The target is a TRASH domain-containing protein from a bacterium of the Terrabacteria group, and the sequence used here may be just one domain of it. The binding site combines a methionine-bearing loop with helical surface rich in charged side chains.

Target sequence: MGKTIALAVMAAFLAGGALAGPKDKSKPIAKLTEVTVCPMMGNKVVGQGGGTATFKNYRVHFCCSGCKPAFETLTAAEKERKIKIALKKQNKKS

The binder is a nanobody, and its starting sequence is: QVQLVESGGGLVQAGGSLRLSCAASGLPLSFYATGWFRQAPGKEREFVAAIIGSNRPKYADSVKGRFTISRDNSKNTQYLQMNSLKPEDTAVYYCAASEDYDNFDEEDAHYWGQGTQVTVSS

In silico complex, binder last:
């Protein structure tokens, strides 16, 4: 009943045990909502501006280099409120 | 944790001056529209002054020419210089900050101080 030596032969060296098959493999990449008005200073972002950040389903564009770090210090609740305000501005006609 | 702490209130004779301060922690004021509301006993809270955008001061008509709002970003503090005070300026003054950088409406002001009393005697 001792399988100890057979265990040494056992797939300890087989990649079978190291084969963790994919689980929860590909999650669909969520379509990001583009936020093109800077939530920190309210400016429409043209071109590259001050970079971007991803937050939940949003890709947030910044008008200045100081805006991205400032945004990243905010709580999640404040980020959501600032994004909502920015989206309202983005959807208004000039 | 965000805190706005007002100071500088008190009792002053009509015609006198006071300077209110609002020190902020946990929130860089330079990225907000910031300003002041006031509430007199038995009255609704009303707008007093704000700095909107990068440096656009706004004032209620009742205080134009007498009050000056300013902000010192290096100290993360805003100020309200109140000159030529009248008894009708008697109120609790509240510091506030709005998430909307371009607009200082009461409904968008999410951060509030506890208020400081200003009393102007005749």
């Amino acid at each position: 009943m001792g399988k100890t030596i057979a265990l040494a032969v056992m797939a300890a060296f087989l990649a079978g045990g190291a084969l963790a098959g994919p689980k929860d493999k590909s999650k669909p990449i969520a379509k990001l909502t583009e936020v093109t008005v800077c939530p920190m200073m309210g400016n429409k972002v043209v071109g590259q501006g001050g970079g971007t950040a991803t937050f939940k389903n949003y890709r947030v564009h910044f008008c200045c280099s100081g805006c991205k770090p400032a945004f990243e210090t905010l709580t999640a609740a404040e980020k959501e409120r600032k994004i909502k305000i920015a989206l309202k501005k983005q959807n208004k006609k000039s | 944790q965000v805190q706005l702490v007002e100071s500088g209130g008190g009792l002053v004779q009509a015609g006198g001056s006071l300077r209110l301060s609002c020190a902020a922690s946990g929130l860089p004021l330079s990225f907000y529209a910031t300003g002041w509301f006031r509430q007199a006993p038995g009255k609704e809270r009303e707008f007093v002054a704000a700095i909107i955008g990068s440096n656009r001061p706004k004032y209620a008509d009742s205080v134009k020419g007498r009050f000056t709002i300013s902000r010192d970003n290096s100290k993360n503090t805003q100020y309200l210089q109140m000159n030529s005070l009248k008894p009708e300026d008697t109120a609790v003054y509240y510091c506030a900050a709005s998430e909307d950088y371009d607009n200082f409406d009461e409904e968008d002001a999410h951060y509030w101080g506890q208020g400081t009393q200003v009393t102007v005697s005749s």

Numbering runs sequentially along each chain, with no antibody scheme applied. All structures and effects described here are computed from models of the interface, and none has been measured.

At the outset, the binder's CDR1 rests Phe31 on the target's Met40, Met41 and Ala70, and Tyr32 on Lys82. In CDR3, Glu99, Asp100 and Asp102 form salt bridges with the target's Arg81 or Lys89, Tyr101 touches Met41, and His110 and Tyr111 meet Arg81 and Glu78, respectively. Every substitution is in the binder, and each candidate is compared with its parent, the best design up to that point.

The first candidate carries P28R and S54K, and predicted affinity increases sharply. Neither position, in CDR1 and CDR2 respectively, keeps steady contact with the target before or after, so the contacts don't explain the gain. Both substitutions are carried forward.

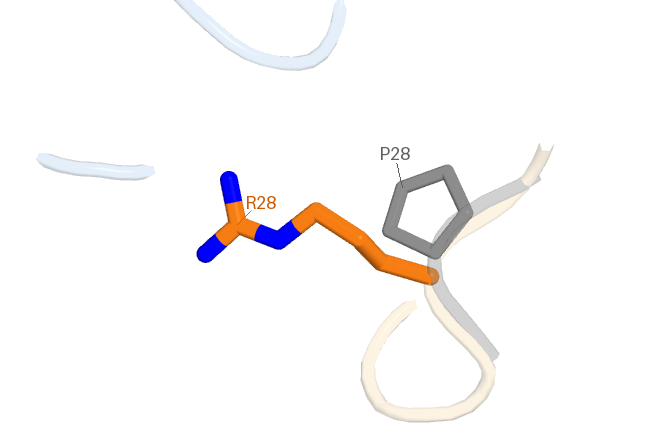
P28R is shown with the old side chain in gray and the new one in orange; target residues, blue in these close-ups, are too distant to appear here. These views use one predicted model apiece and draw its polar contacts as dashes; the description keeps to bonds found in a majority of the models.

With E99D, Y101V and F104L, the next candidate is expected to be a stronger binder. Asp99 keeps the salt bridge to the target's Arg81 and the backbone hydrogen bond to Lys82, but the shorter side chain no longer crowds the like-charged Glu78, which plausibly relieves repulsion. Val101 still touches Met41, and Leu104, like the phenylalanine before it, makes no lasting contact.

Nearby, the binder's Phe31 gains a backbone hydrogen bond to Lys82, Tyr111 gains a hydrogen bond to Arg81, and Asp102 settles against Lys89. Phe31 gives up the target's Cys67, and Tyr32 loses Glu78. No single substitution can take the credit, and this candidate becomes the parent.

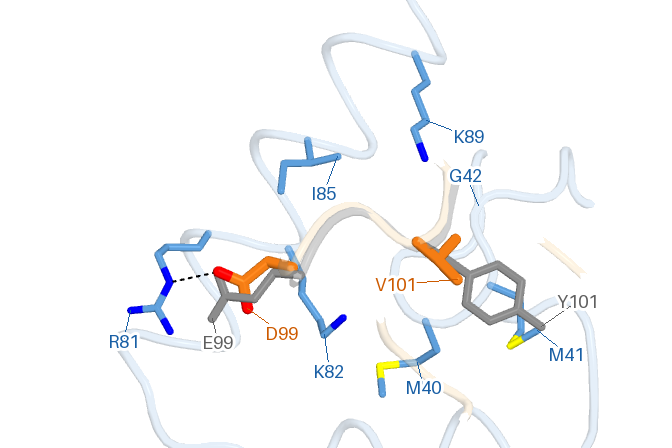
E99D and Y101V are shown with target residues including Met41, Arg81 and Lys82.

The combination R28P, P57T and V101Y is strongly disfavored by the calculation. Arg28 only grazes the target's Ala70 in the parent, Pro28 makes no steady contact, and CDR2 position 57 stays uninvolved. Tyr101 touches Met41 as valine does, but the binder's Asp102 no longer lies snugly against Lys89. The larger ring may disturb its neighbor, though undoing P28R could matter too.

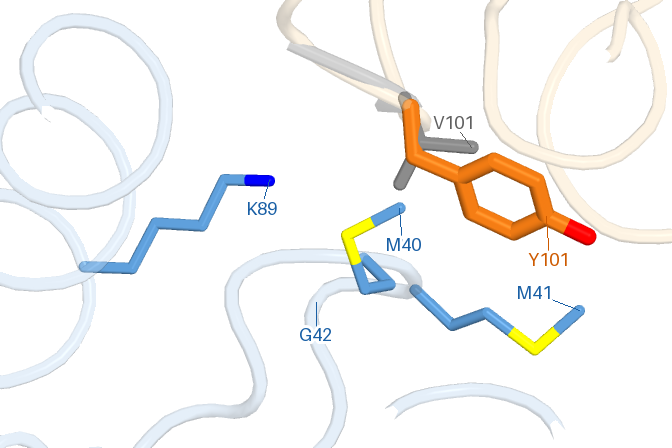
V101Y is shown near the target's Met40, Met41, Gly42 and Lys89.

For V101W, D102I and H110Y, predicted affinity decreases steeply. Trp101 spreads beyond Met41 onto the target's Val37, Pro39, Gly42, Ile85 and Ala86, while Tyr110 leans on Arg81 as histidine does. Ile102, however, cannot form the salt bridge to Lys89 and hardly reaches it. Losing that charge pair is a likely cost, and the broader hydrophobic contact does not rescue the candidate.

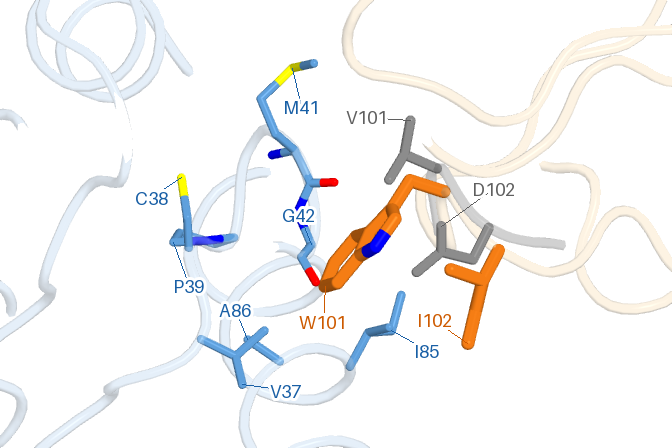
V101W and D102I are shown with target residues including Val37, Pro39, Met41 and Ile85.

A candidate with S30T, Y32H and D102P is expected to be a much weaker binder. It cannot be placed reliably on the target, so only the old contacts offer clues. Ser30 just brushes the target's Met41, Tyr32 lies against Lys82, and Asp102 pairs with Lys89. Proline removes that charge and could also distort CDR3.

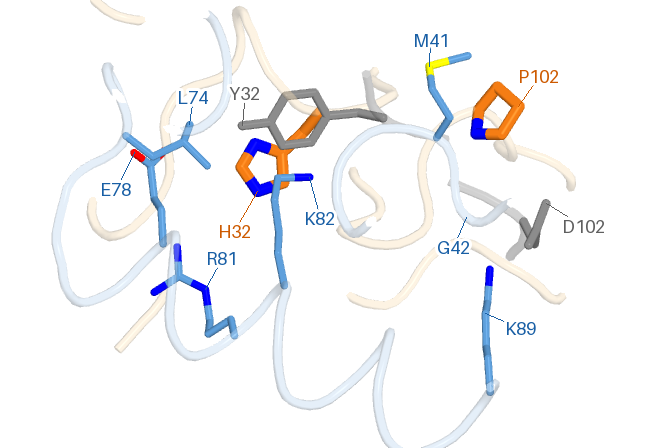
Y32H and D102P are shown with target residues including Glu78, Lys82 and Lys89.

S30W, F31Q and D100R together are heavily disfavored, and the binding pose is again uncertain. Polar glutamine replaces the ring that covers the target's Met40, Met41 and Ala70, with a bulky tryptophan added next door. Arginine puts a positive charge where Asp100 pairs with the target's Lys89. Any of these could be responsible.

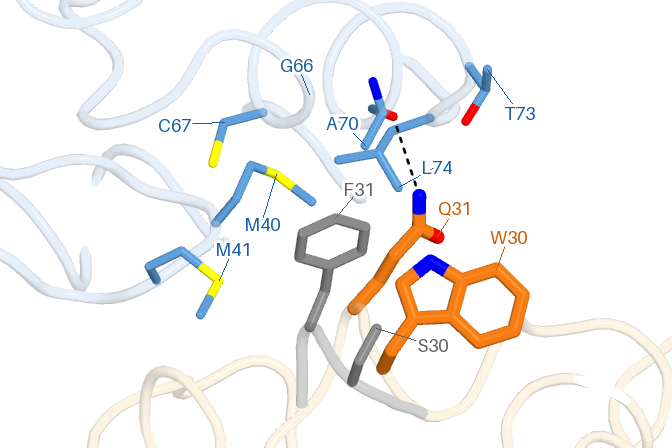
F31Q and S30W are shown with target residues including Met40, Met41 and Ala70.

Next come F31Y, D100T and D102W, which bring a large decrease in predicted affinity. Tyr31 trades the target's Met41 for Leu74 and hydrogen bonds to Thr73. Thr100 scarcely reaches Ile85, while Trp102 lies across Met41, Gly42, Ile85 and Lys89. The salt bridges to Lys89 are gone, as is the hydrogen bond from the binder's Tyr111 to Glu78. The new contacts seem a poor exchange for these polar ones.

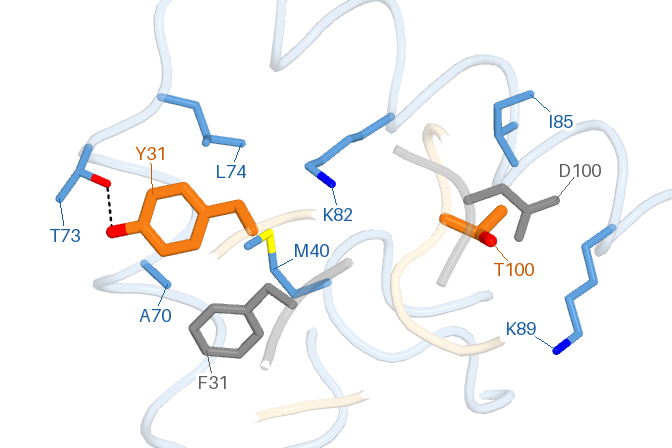
F31Y and D100T are shown with target residues including Met40, Thr73, Ile85 and Lys89.

The calculation strongly disfavors D100M, V101S and Y111R, and finds no dependable pose. Methionine cannot replace Asp100's salt bridge to the target's Lys89, and serine offers Met41 less hydrophobic surface than valine. Arginine displaces the tyrosine that hydrogen bonds to Glu78 and Arg81. Their separate costs are unknown.

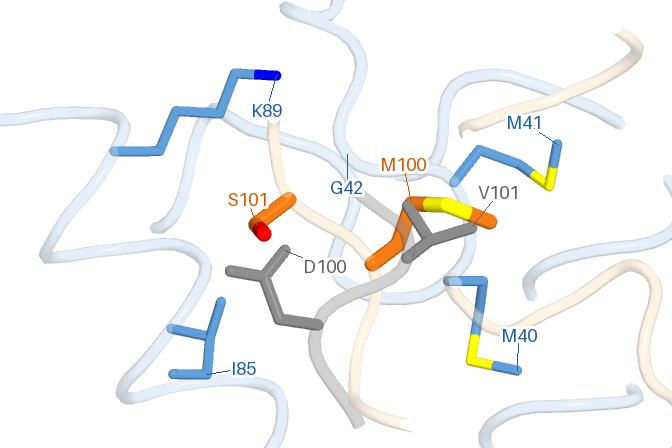
D100M and V101S are shown near the target's Met40, Met41, Ile85 and Lys89.

With R28H, Y32W and Y111R, the nanobody is expected to be a far weaker binder. His28 has no steady contact, and Trp32 rests on the target's Lys82 as tyrosine does. Arg111 forms a salt bridge with Glu78 but also sits close to the positive Arg81. Neutral tyrosine can hydrogen bond to both of these opposite charges, which may be why it suits the spot.

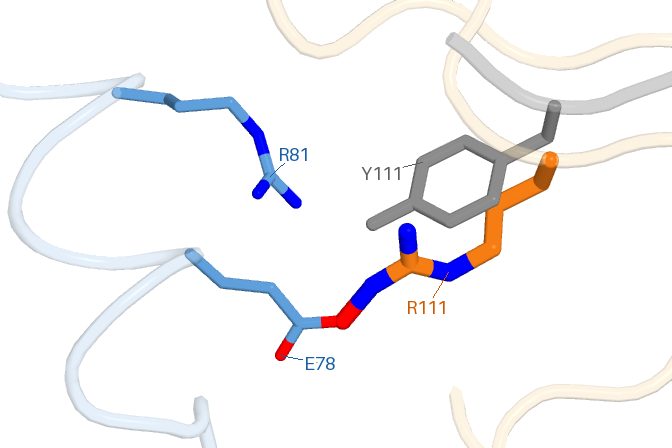
Y111R is shown beside the target's Glu78 and Arg81.

S30M, N103S and D105T are tried next, and predicted affinity increases. Met30 only skims the target's Met41, as serine does, and CDR3 positions 103 and 105 make no steady contact in either form. The contacts leave this gain unexplained. This candidate is the new parent.

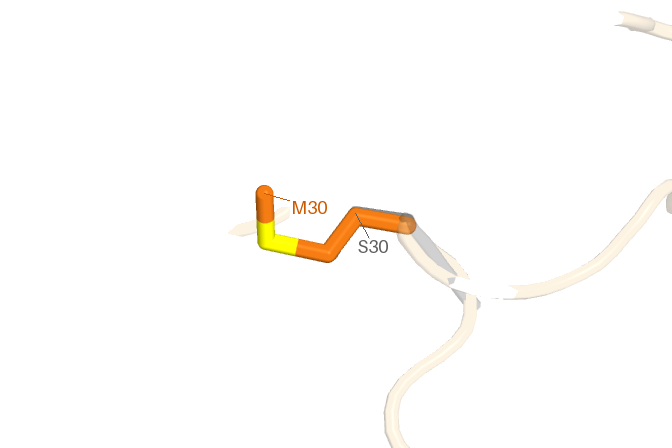
S30M is shown, with no target residue near enough to be drawn.

D108N with H110Y leaves predicted affinity about the same. CDR3 position 108 has no stable target contact either way. Tyr110 stays against the target's Arg81 and adds a hydrogen bond to it, without evident benefit, so the parent is kept.

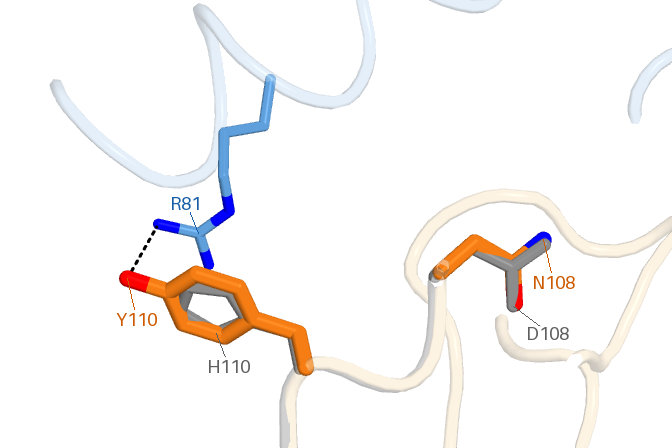
H110Y and D108N are shown with the target's Arg81.

The candidate bearing Y32W, D99S and Y111K is disfavored by the calculation. Trp32 touches the target's Glu78 as well as Lys82, and both Ser99 and His110 pick up hydrogen bonds to Glu78. But serine gives up the salt bridge to Arg81, and Lys111 loses the tyrosine's hold on Glu78 and Arg81. Those losses probably outweigh the additions.

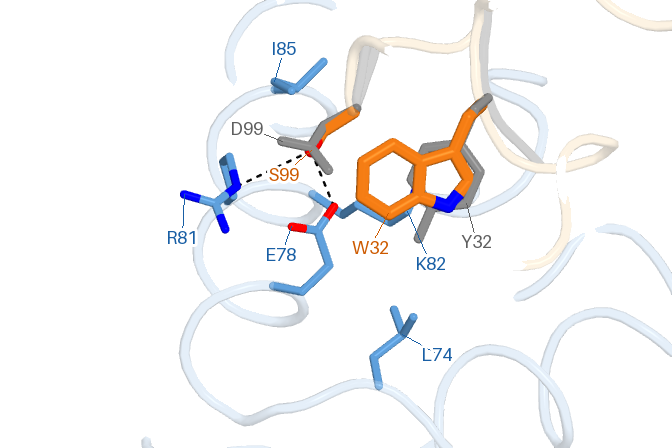
D99S and Y32W are shown with target residues including Glu78, Arg81 and Lys82.

L29I, N55G and H110Y produce no clear change in predicted affinity. Positions 29 in CDR1 and 55 in CDR2 do not engage the target. Tyr110 hydrogen bonds to the target's Arg81 while Tyr111 loses its bond to Glu78, perhaps an even trade.

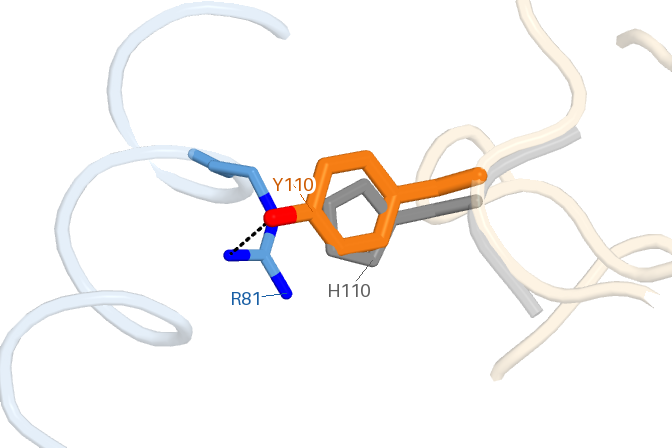
H110Y is shown next to the target's Arg81.

For F31K, D99Y and V101S, a much weaker binder is expected, and the modelled placement is unreliable. Lysine brings a charge to the target's hydrophobic Met40, Met41 and Ala70, tyrosine removes the acid paired with Arg81, and serine replaces the valine against Met41. Each is a plausible liability.

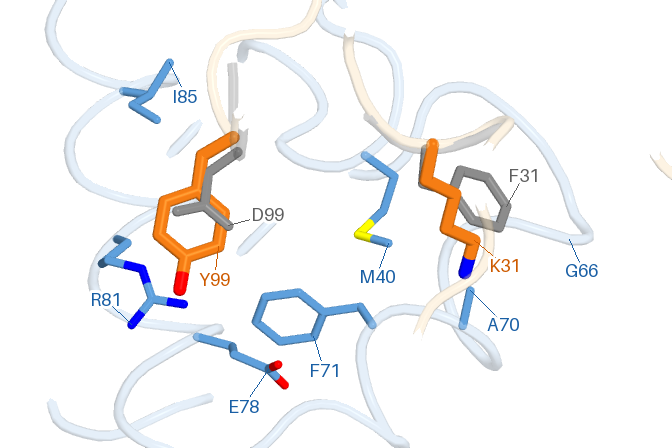
D99Y and F31K, laid onto the parent's pose, are shown with target residues including Met40, Ala70 and Arg81.

The calculation has no real preference between N55G plus H110Y and the parent. Position 55 still makes no steady contact, and Tyr110 simply lies against the target's Arg81 as histidine does, this time without a hydrogen bond.

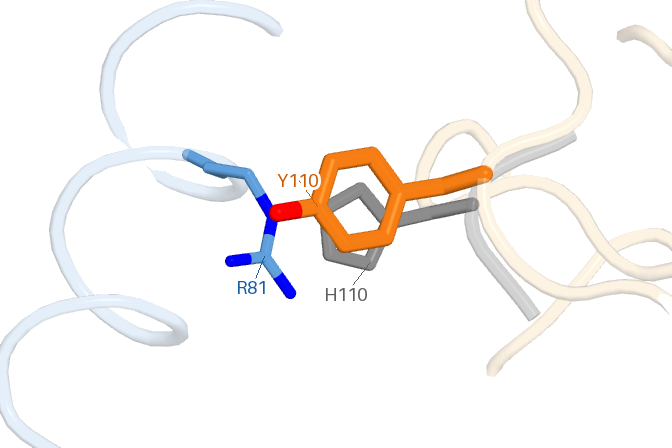
H110Y is shown alongside the target's Arg81.

With L29I, K58E and H110Y, predicted affinity is essentially unchanged. Positions 29 and 58 make no lasting target contact, which may be why the charge reversal in CDR2 is tolerated. Tyr110 again gains a hydrogen bond to the target's Arg81 as Tyr111 loses one to Glu78.

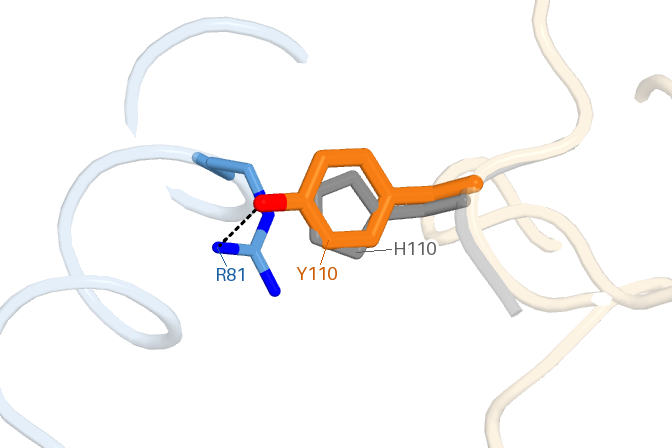
H110Y is shown with the target's Arg81.

The best design overall carries P28R, S30M, S54K, E99D, Y101V, N103S, F104L and D105T. It has a confidently modelled interface and is expected to be a much stronger binder than the starting nanobody.

Final sequence: QVQLVESGGGLVQAGGSLRLSCAASGLRLMFYATGWFRQAPGKEREFVAAIIGKNRPKYADSVKGRFTISRDNSKNTQYLQMNSLKPEDTAVYYCAASDDVDSLTEEDAHYWGQGTQVTVSS

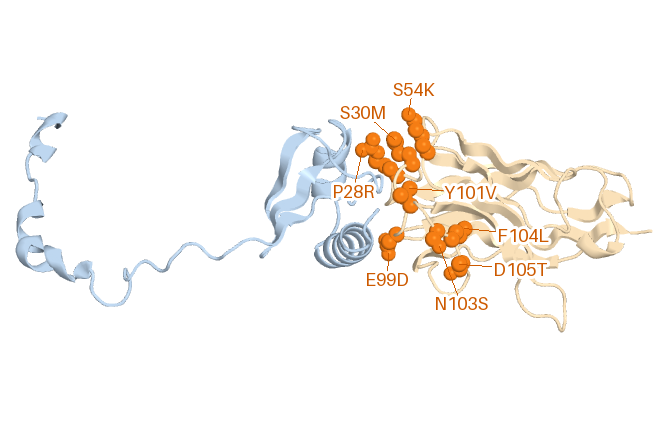
The final complex is shown with the target in pale blue, the binder in pale orange and the side chains that differ from the start as orange spheres.

Because substitutions always come in groups, the preferences at individual positions are inferences. The predictions favor acidic side chains facing the target's positive charges: a short Asp99 that reaches Arg81 without crowding Glu78, and Asp100 and Asp102 for Lys89. They favor Phe31 over the Met40, Met41 and Ala70 patch, a compact hydrophobe such as Val101 against Met41, Tyr32 along Lys82, and Tyr111 bridging Glu78 and Arg81. Position 110 accepts histidine or tyrosine. Arg28, Lys54, Met30, Ser103 and Thr105 belong to favored combinations, although direct contacts don't show why.

The calculations argue against trading the interface aspartates for hydrophobic bulk or other side chains, making position 31 polar or charged, and placing a positive charge at 100 or 111.